Antibody variants against a Negativicutes head decoration protein

The surface this antibody Fv covers on the head decoration protein from Negativicutes consists mostly of strands and loops, with hydrophobic side chains lying beside acidic and basic ones.

Target sequence: MAELVNAINTFTYDNLIGSTEPAAILHNETIVSGSGKLSRGSVLGKITASGKLTLANSTKTDGSQTGNCILAEDVDATSADVVAPVYVTGTFNREALTFGGTDTAAAHEDALRNLNIYLTSIQ

Starting design: VH: QVQLVQSGAEVKKPGASVKVSCKASGYNFLLSFFHWVRQAPGQGLEWMGRIIIQLGLTKYAPRLQDRVTMTRDTSTSTVYMELSSLRSEDTAVYYCARSLLFNPFDYWGQGTTVTVSS VL: DVVMTQSPLSLPVTLGQPASISCKSSQSLLYNNGENSLHWFQQRPGQSPRRLIYKASNRASGVPDRFSGSGSGTDFTLKISRVEAEDVGVYYCMQEIGGLATFGQGTRLEIK

Folding the sequences together gives this model.
């Protein structure tokens, strides 16, 4: 019970990110060349053929149509592959996340939840 | 309340190394990225690098990458910056700063003066 | 290498008058989501830097509303609508595109 306060309002209360349930866990992953300049908080999808990441966009058919992880640091993957930290679990403010195309959190929330990535709202 | 408290002033000779600490309190240390920024007397701010606390993974400014090492101790919530092969131009105040995912550089340590002199 | 250029480097201002500081980047700081990787810091004499503005236009908590940031891409501006005595210090812009940060040279604001 001690960690409940920290987990509920990660982004609105002292900007903590899933400090208690689930903890925000980082991996290093490769973002494919051609993905452009992506800010922290971008939701990334995995391209099935290469295993590399790009901005999640529900109109795609290459695997990246499904949200997979959240970019933890700004990157410029315009002309080269970039290795970057990504959150593979945690609780995040949906209003601060970025998606491809005209997507909103609604397009990806269920898939992210199945991966233990949970979305909340800030006040 | 978030606090970043740095180790005390250091006086070093050229060729030595210095290790500056930054102890964090008041939040979950594992959520943060830490940056080190230095400022030579009368000069501007120079970014030195950052460490991802959870991964222990570092990225350094190209000018310094051969001489700087950043580490952390999660059991004491402390970040370290070590600068080797010191030169007189490394005389500066060294700051630690915290970033969270949506809050870049929101807290800074008080600074640590490092003086390199013969 | 991303070069950050501030102007002016020295800014004497009369109390109560506006001040404006320019910051230019050698490459675009604009990300796909419309945000800019550009932050502003204030350093008062003898103190640590503190964050004023993040992502070009967002005022940090506790920063008076007389401070504002604007701009996009390569050109950014910090404005102080009415300069007060406690605003004396050095102002820095900083970019962190691609995870490597660079500061501008700083602008020293003084009361004349």
């Amino acid at each position: 019970m001690a960690e409940l306060v920290n987990a509920i309002n990660t982004f609105t209360y002292d900007n903590l990110i899933g400090s208690t349930e689930p903890a925000a866990i980082l991996h290093n992953e490769t973002i494919v060349s051609g993905s452009g300049k992506l800010s922290r908080g971008s939701v990334l999808g995995k391209i099935t053929a290469s295993g590399k990441l790009t901005l999640a966009n529900s109109t795609k058919t290459d695997g990246s149509q499904t949200g997979n992880c959240i970019l933890a640091e700004d990157v410029d993957a315009t002309s080269a592959d970039v290795v970057a930290p990504v959150y593979v679990t945690g609780t995040f403010n949906r209003e601060a996340l970025t998606f491809g195309g005209t997507d909103t959190a609604a397009a990806h929330e269920d898939a992210l939840r199945n991966l233990n990535i949970y979305l909340t709202s800030i006040q | 309340q978030v606090q970043l408290v740095q180790s005390g002033a250091e006086v070093k000779k050229p060729g030595a190394s210095v290790k500056v600490s930054c102890k964090a309190s008041g939040y979950n240390f594992l959520l943060s990225f830490f940056h080190w920024v230095r400022q030579a007397p009368g000069q501007g701010l120079e970014w030195m690098g950052r460490i991802i606390i959870q991964l222990g993974l570092t990225k350094y400014a190209p000018r310094l990458q051969d001489r700087v090492t950043m580490t952390r101790d999660t059991s004491t919530s402390t970040v370290y910056m070590e600068l080797s092969s010191l030169r007189s131009e490394d005389t500066a105040v060294y700051y630690c700063a915290r970033s969270l995912l949506f809050n870049p550089f929101d807290y800074w340590g008080q600074g640590t003066t490092v003086t390199v002199s013969s | 290498d991303v070069v950050m250029t501030q102007s002016p480097l020295s800014l004497p201002v009369t109390l109560g008058q506006p001040a404006s500081i320019s910051c230019k980047s050698s490459q675009s700081l604009l990300y796909n989501n419309g945000e800019n990787s550009l932050h502003w810091f204030q350093q008062r004499p003898g103190q640590s830097p503190r964050r004023l503005i993040y992502k070009a236009s967002n005022r940090a908590s506790g920063v008076p509303d007389r401070f504002s940031g604007s701009g996009s891409g390569t050109d950014f501006t910090l404005k102080i609508s009415r300069v007060e005595a406690e605003d004396v210090g050095v102002y820095y812009c900083m970019q962190e595109i691609g995870g490597l940060a660079t500061f501008g040279q700083g602008t020293r604001l003084e009361i004349k």

HC and LC mark the binder's heavy and light chains, each numbered sequentially. At the start, HC lies over target Leu26, Glu73, Pro85 and Tyr87, LC covers target Lys37 to Ser39 and Asp74, and both reach target Arg40. All structures and outcomes here are computed, and none has been confirmed by experiment. Each variant is made from, and compared with, the best so far, called the working design.

What happens with LC Y31F, in CDR-L1?

Prediction: The modelled interaction gets much stronger, and this variant becomes the working design. Either ring rests against target Lys37, Leu38, Ser39 and Asp74, so the site may welcome an aromatic group but accommodate its hydroxyl poorly. A loop adjustment could also contribute, since the backbone hydrogen bond to target Asp74 passes from LC Gly99 to LC Gly98.

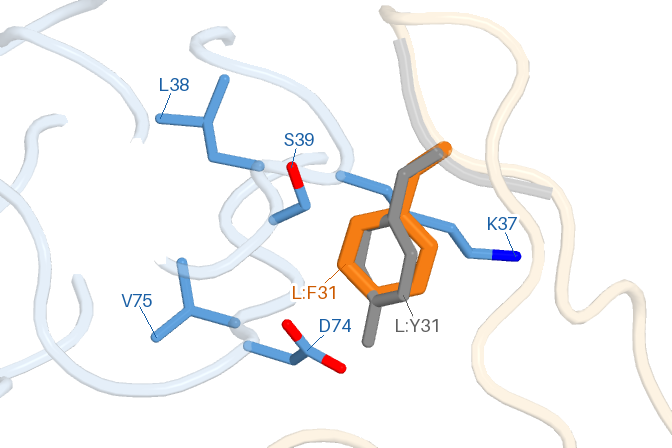
LC Y31F beside target Lys37, Leu38, Ser39, Asp74 and Val75, with the old side chain gray, the new one orange and target residues blue. Each close-up shows one of several predicted models, with close polar atoms joined by dashes; some don't hold up in repeat predictions, and the text doesn't count them.

How does HC L57T, in CDR-H2, fare?

Prediction: It ranks higher and is carried forward. Both leucine and threonine only graze target Asn28, while nearby HC Leu55 gains contact with target His27. The smaller, more polar residue may help the loop settle, though its own contacts do not explain the gain.

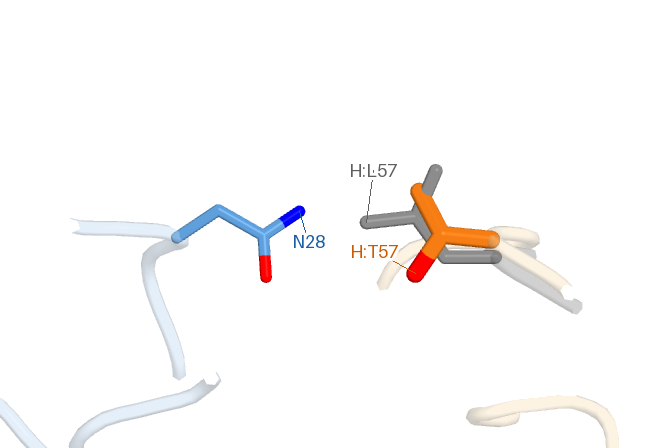
HC L57T near target Asn28.

What does HC R50D do in the same loop?

Prediction: This variant ranks far lower and is set aside. HC Arg50 forms a salt bridge with target Glu73, whereas aspartate finds no lasting partner. The pose shifts, and HC Phe33 also loses contact with that glutamate. Replacing an attractive charge with a repulsive one is the likely cause.

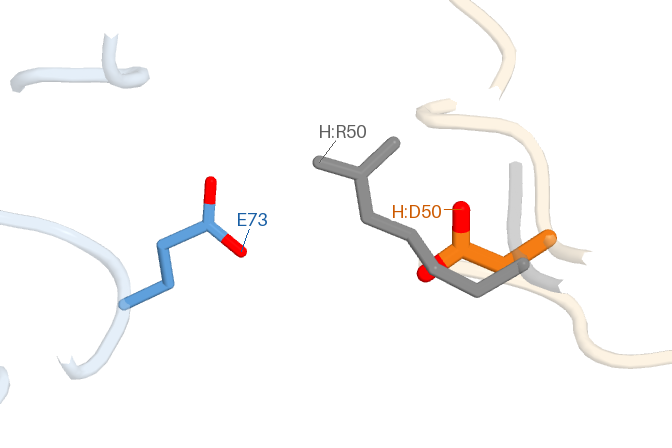
HC R50D with target Glu73.

What comes of LC G98N/L100K, in CDR-L3?

Prediction: The pair is predicted to be helpful, and both changes join the working design. LC Asn98 keeps glycine's backbone hydrogen bond to target Asp74, adds a bond to the backbone of target Asp76 and lies against target Val82. Neighboring LC Ile97 also comes to rest on target Asp76. Neither leucine nor lysine at LC position 100 engages the target consistently. The new contacts cluster around the asparagine, but neither change is tested alone, so the credit stays with the pair.

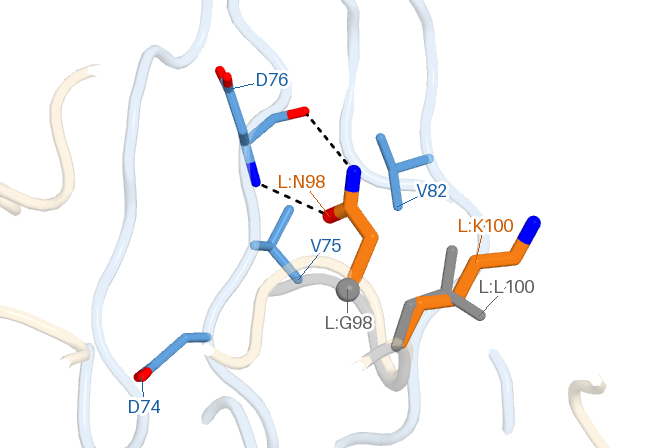
LC G98N/L100K with target Asp74, Val75, Asp76 and Val82.

What is the effect of LC N32L, in CDR-L1?

Prediction: The ranking is about the same, and asparagine stays. In the working design, LC Asn32 touches target Lys37 and Leu38 and hydrogen bonds to target Ser39 and Ser42. Leucine retains only the packing and backbone bond with target Lys37. A new hydrogen bond from LC Asn33 to target Thr98 may offset the lost polar contacts.

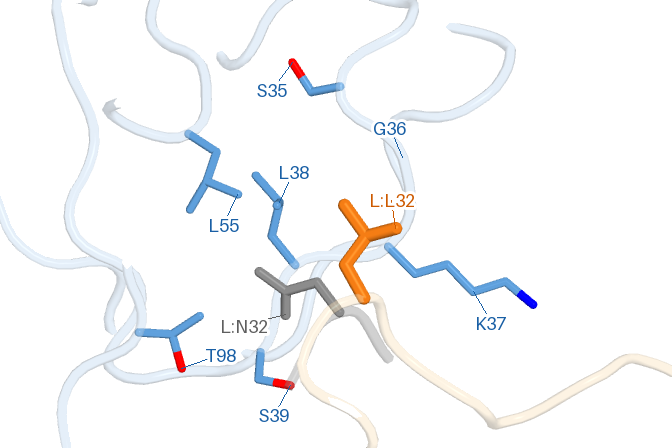
LC N32L among target residues including Lys37, Leu38, Ser39 and Thr98.

How does the interface respond to HC L55E, in CDR-H2?

Prediction: The modelled interaction gets weaker, so leucine is kept. Glutamate still lies against target Leu26 and His27, and even adds hydrogen bonds to target Asn28 and the backbone of target His27. Those bonds may not repay the cost of drawing a charged group out of water onto a partly hydrophobic strand.

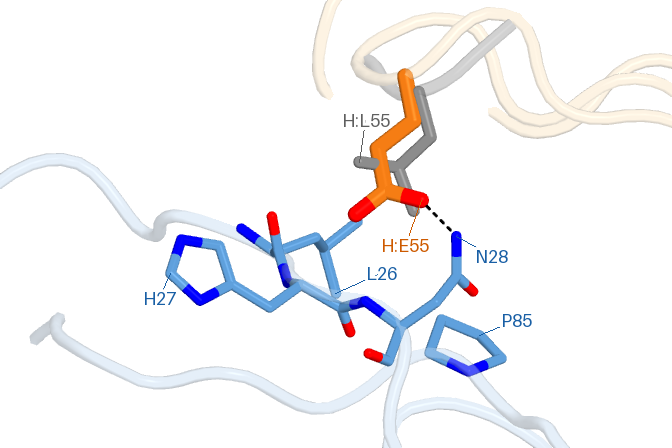
HC L55E with target Leu26, His27, Asn28 and Pro85.

What about LC N32S, back in CDR-L1?

Prediction: It is predicted to be harmless but is not adopted. Serine hydrogen bonds to the backbone of target Lys37 and gives up asparagine's bonds to target Ser39 and Ser42. LC Asn33 again gains a bond to target Thr98, while HC Leu101 loses its bond to target Arg40. Asparagine, leucine and serine share a backbone pairing with target Lys37, which may explain the tolerance here.

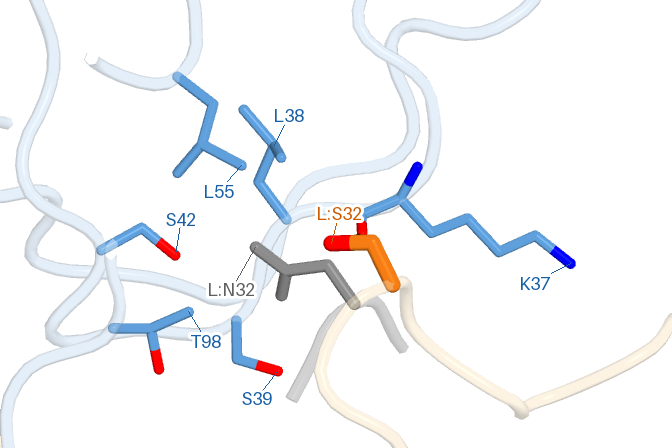
LC N32S with target residues including Lys37, Ser39, Ser42 and Thr98.

Where does HC R50K/LC I97L, spanning CDR-H2 and CDR-L3, rank?

Prediction: It ranks lower, and neither change is kept. Lysine preserves the salt bridge to target Glu73, and leucine sits against target Asp76 as isoleucine does. HC Lys59 even regains a salt bridge to target Glu73, so the contacts do not explain the decline. Arginine's broad charged group or isoleucine's branching may fit better, but the two effects cannot be separated.

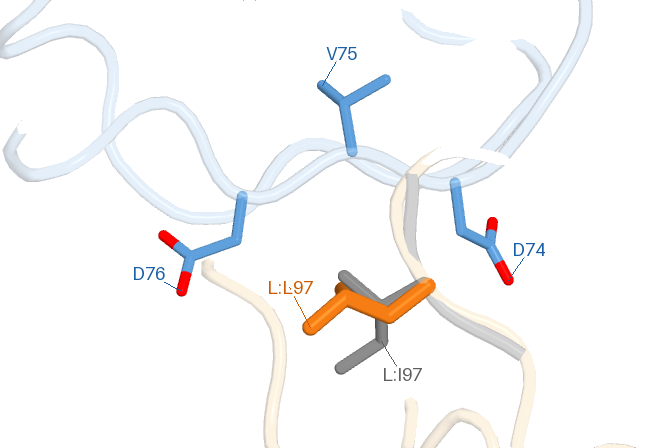
LC I97L with target Asp74, Val75 and Asp76.

What follows from HC N28T, in CDR-H1?

Prediction: The modelled interaction is essentially unchanged, and asparagine remains. Neither residue holds a persistent contact with the target, which fits the result. Elsewhere, HC Phe102 picks up target Leu16, while HC Phe33 loses target Leu26 and HC Leu101 loses target Phe92.

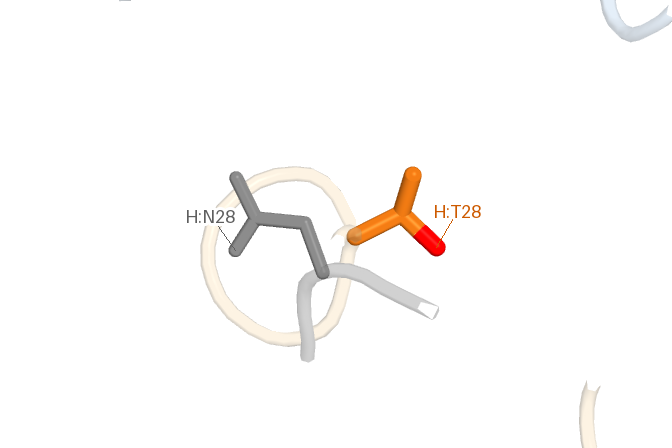
HC N28T, with no target residue close enough to draw.

How does LC I97Y, in CDR-L3, compare?

Prediction: It ranks about level, so isoleucine stays. Tyrosine keeps the contact with target Asp76 and extends to target Asp74. There seems to be room for a ring, but perhaps little reward for laying it over acidic residues.

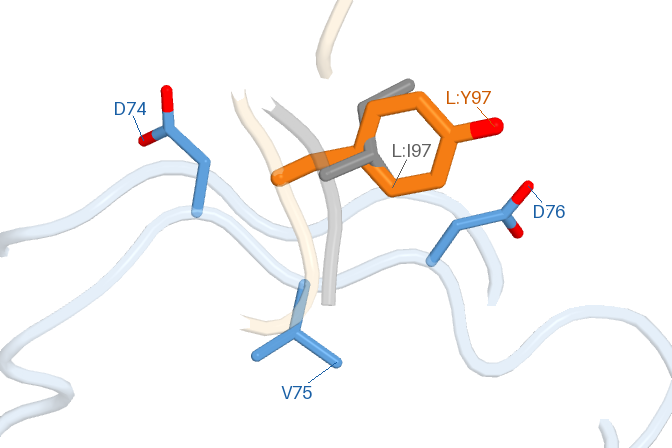
LC I97Y beside target Asp74, Val75 and Asp76.

What does LC S37N do in CDR-L1?

Prediction: The ranking hardly moves, and serine is retained. Both residues hydrogen bond to target Asp74, and the larger asparagine also presses against it. HC Asn103 gains contact with target Asp14, while LC Asn32 loses packing against target Lys37. Either small polar side chain appears adequate for the aspartate.

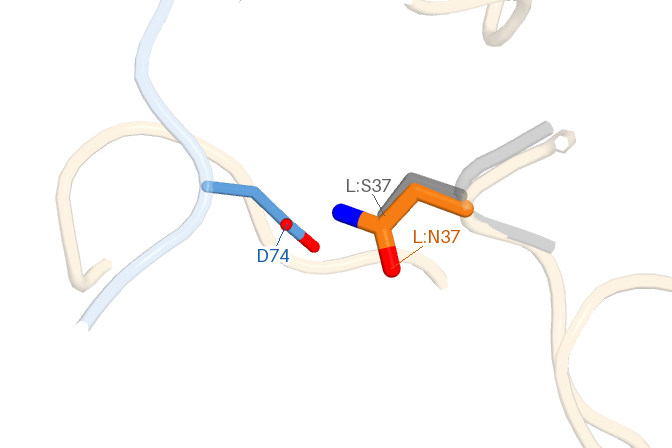
LC S37N with target Asp74.

And LC S28R, in the same loop?

Prediction: The change is predicted to be neutral and is left out. Serine's backbone hydrogen bonds to target Lys37, whereas arginine only brushes that residue. This suggests that the bond contributes little.

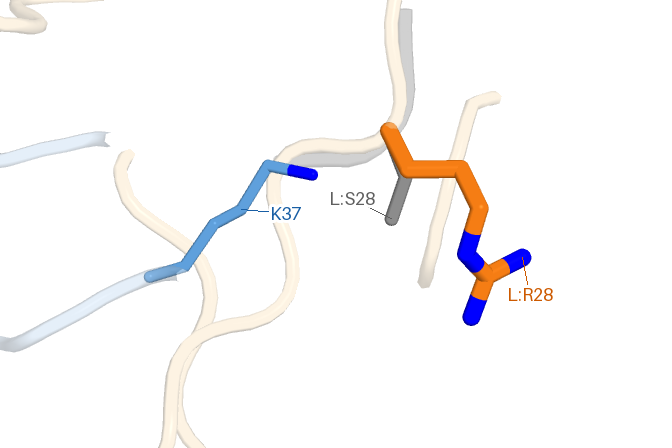
LC S28R near target Lys37.

What happens with HC Q54M, in CDR-H2?

Prediction: The modelled interaction holds steady, and glutamine stays. Methionine loses glutamine's hydrogen bonds to the backbone of target Ala24 and Leu26 but still lies along target Ile25 and Leu26. Covering this hydrophobic stretch with a side chain of similar length may be enough.

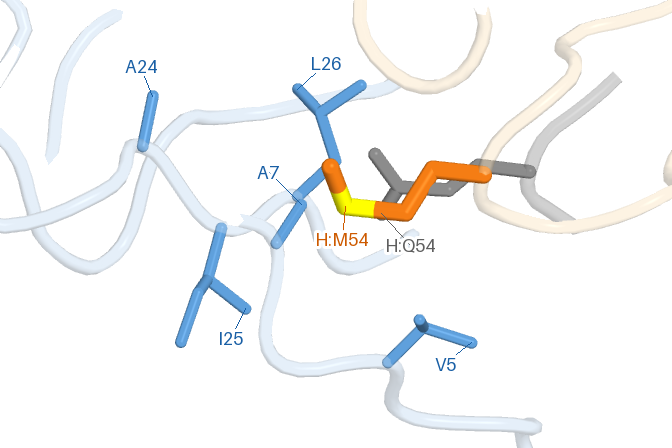
HC Q54M with target residues including Ala24, Ile25 and Leu26.

How does HC F102L, in CDR-H3, fare?

Prediction: It ranks about the same and is not carried forward. Phenylalanine rests on target Gly41 and Ala96. Leucine instead meets target Asp14, Leu16 and Arg40, bonding to the aspartate through its backbone. Adjacent HC Leu101 trades target Ala72 and Tyr87 for Asp14 and Ile17, so the loop seems to find a different arrangement of similar worth.

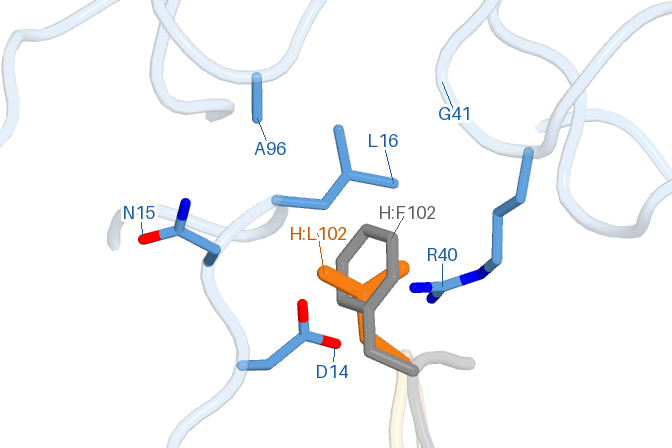
HC F102L among target residues including Asp14, Leu16, Arg40, Gly41 and Ala96.

What is the effect of LC L30I, in CDR-L1?

Prediction: The swap is predicted to be harmless, and leucine remains. Both isomers make only glancing contact with target Lys37, so their branching probably matters little. LC Asn32 loses its packing against that lysine without evident cost.

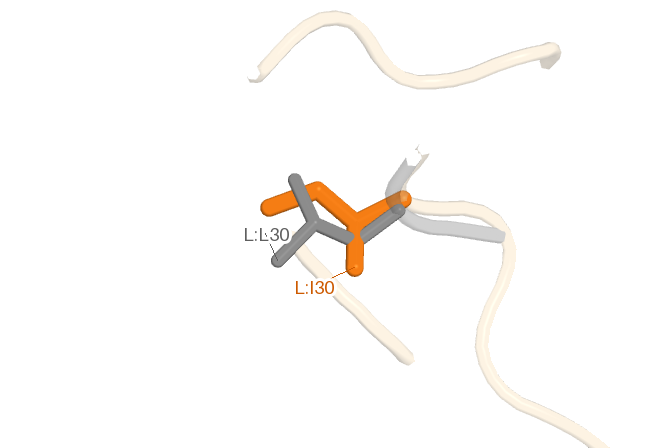
LC L30I, with no target residue near enough to be shown.

What comes of HC L31Q/L100V, in CDR-H1 and CDR-H3?

Prediction: The pair ranks alongside the working design, which stays as it is. HC Leu31 only skims target Ala24 and Tyr87, while glutamine hydrogen bonds to the backbone of that alanine. At HC position 100, both leucine and valine are just within reach of target Arg40. These positions may be too peripheral to matter, although opposing effects could also cancel.

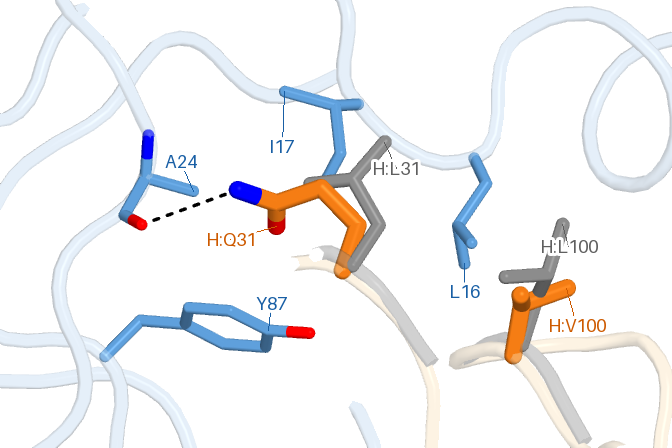
HC L31Q/L100V with target Leu16, Ile17, Ala24 and Tyr87, the old binder laid onto the new pose.

The best design overall carries HC L57T and LC Y31F/G98N/L100K. It ranks far higher than the start, and its interface is predicted with confidence.

Final design: VH: QVQLVQSGAEVKKPGASVKVSCKASGYNFLLSFFHWVRQAPGQGLEWMGRIIIQLGTTKYAPRLQDRVTMTRDTSTSTVYMELSSLRSEDTAVYYCARSLLFNPFDYWGQGTTVTVSS VL: DVVMTQSPLSLPVTLGQPASISCKSSQSLLFNNGENSLHWFQQRPGQSPRRLIYKASNRASGVPDRFSGSGSGTDFTLKISRVEAEDVGVYYCMQEINGKATFGQGTRLEIK

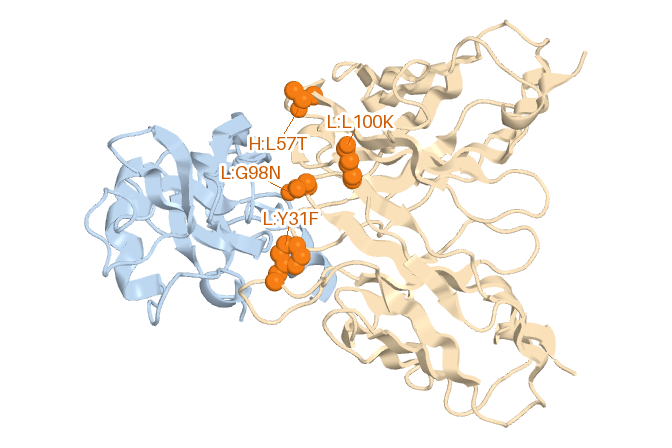
The final complex, with the target pale blue, the binder pale orange and side chains that differ from the start as orange spheres.

What does this target want from a binder? The predictions most clearly favor phenylalanine over tyrosine at LC position 31, against target Lys37 to Ser39, and a positive charge at HC position 50, facing target Glu73. Arginine is the best supported choice there, since lysine appears only in a pair that ranks lower. They also favor hydrophobic HC Leu55 over target Leu26 and His27, small polar HC Thr57 at the rim, and LC Asn98 together with LC Lys100, the asparagine bonding to the backbone of target Asp74 and Asp76.

In the modelled complex, HC Leu101 covers target Ala72, Tyr87 and Phe92, HC Phe33 and Ile52 meet target Pro85, and LC Glu96 pairs with target Arg40, but no variant tests these positions. The substitutions tried singly at HC positions 28, 54 and 102 and LC positions 28, 30, 32, 37 and 97 are tolerated without predicted gain.

The predictions argue against acidic side chains at HC positions 50 and 55. They also caution against judging a change by added hydrogen bonds alone, because a side chain can make new bonds and still rank lower than the hydrophobic residue it replaces.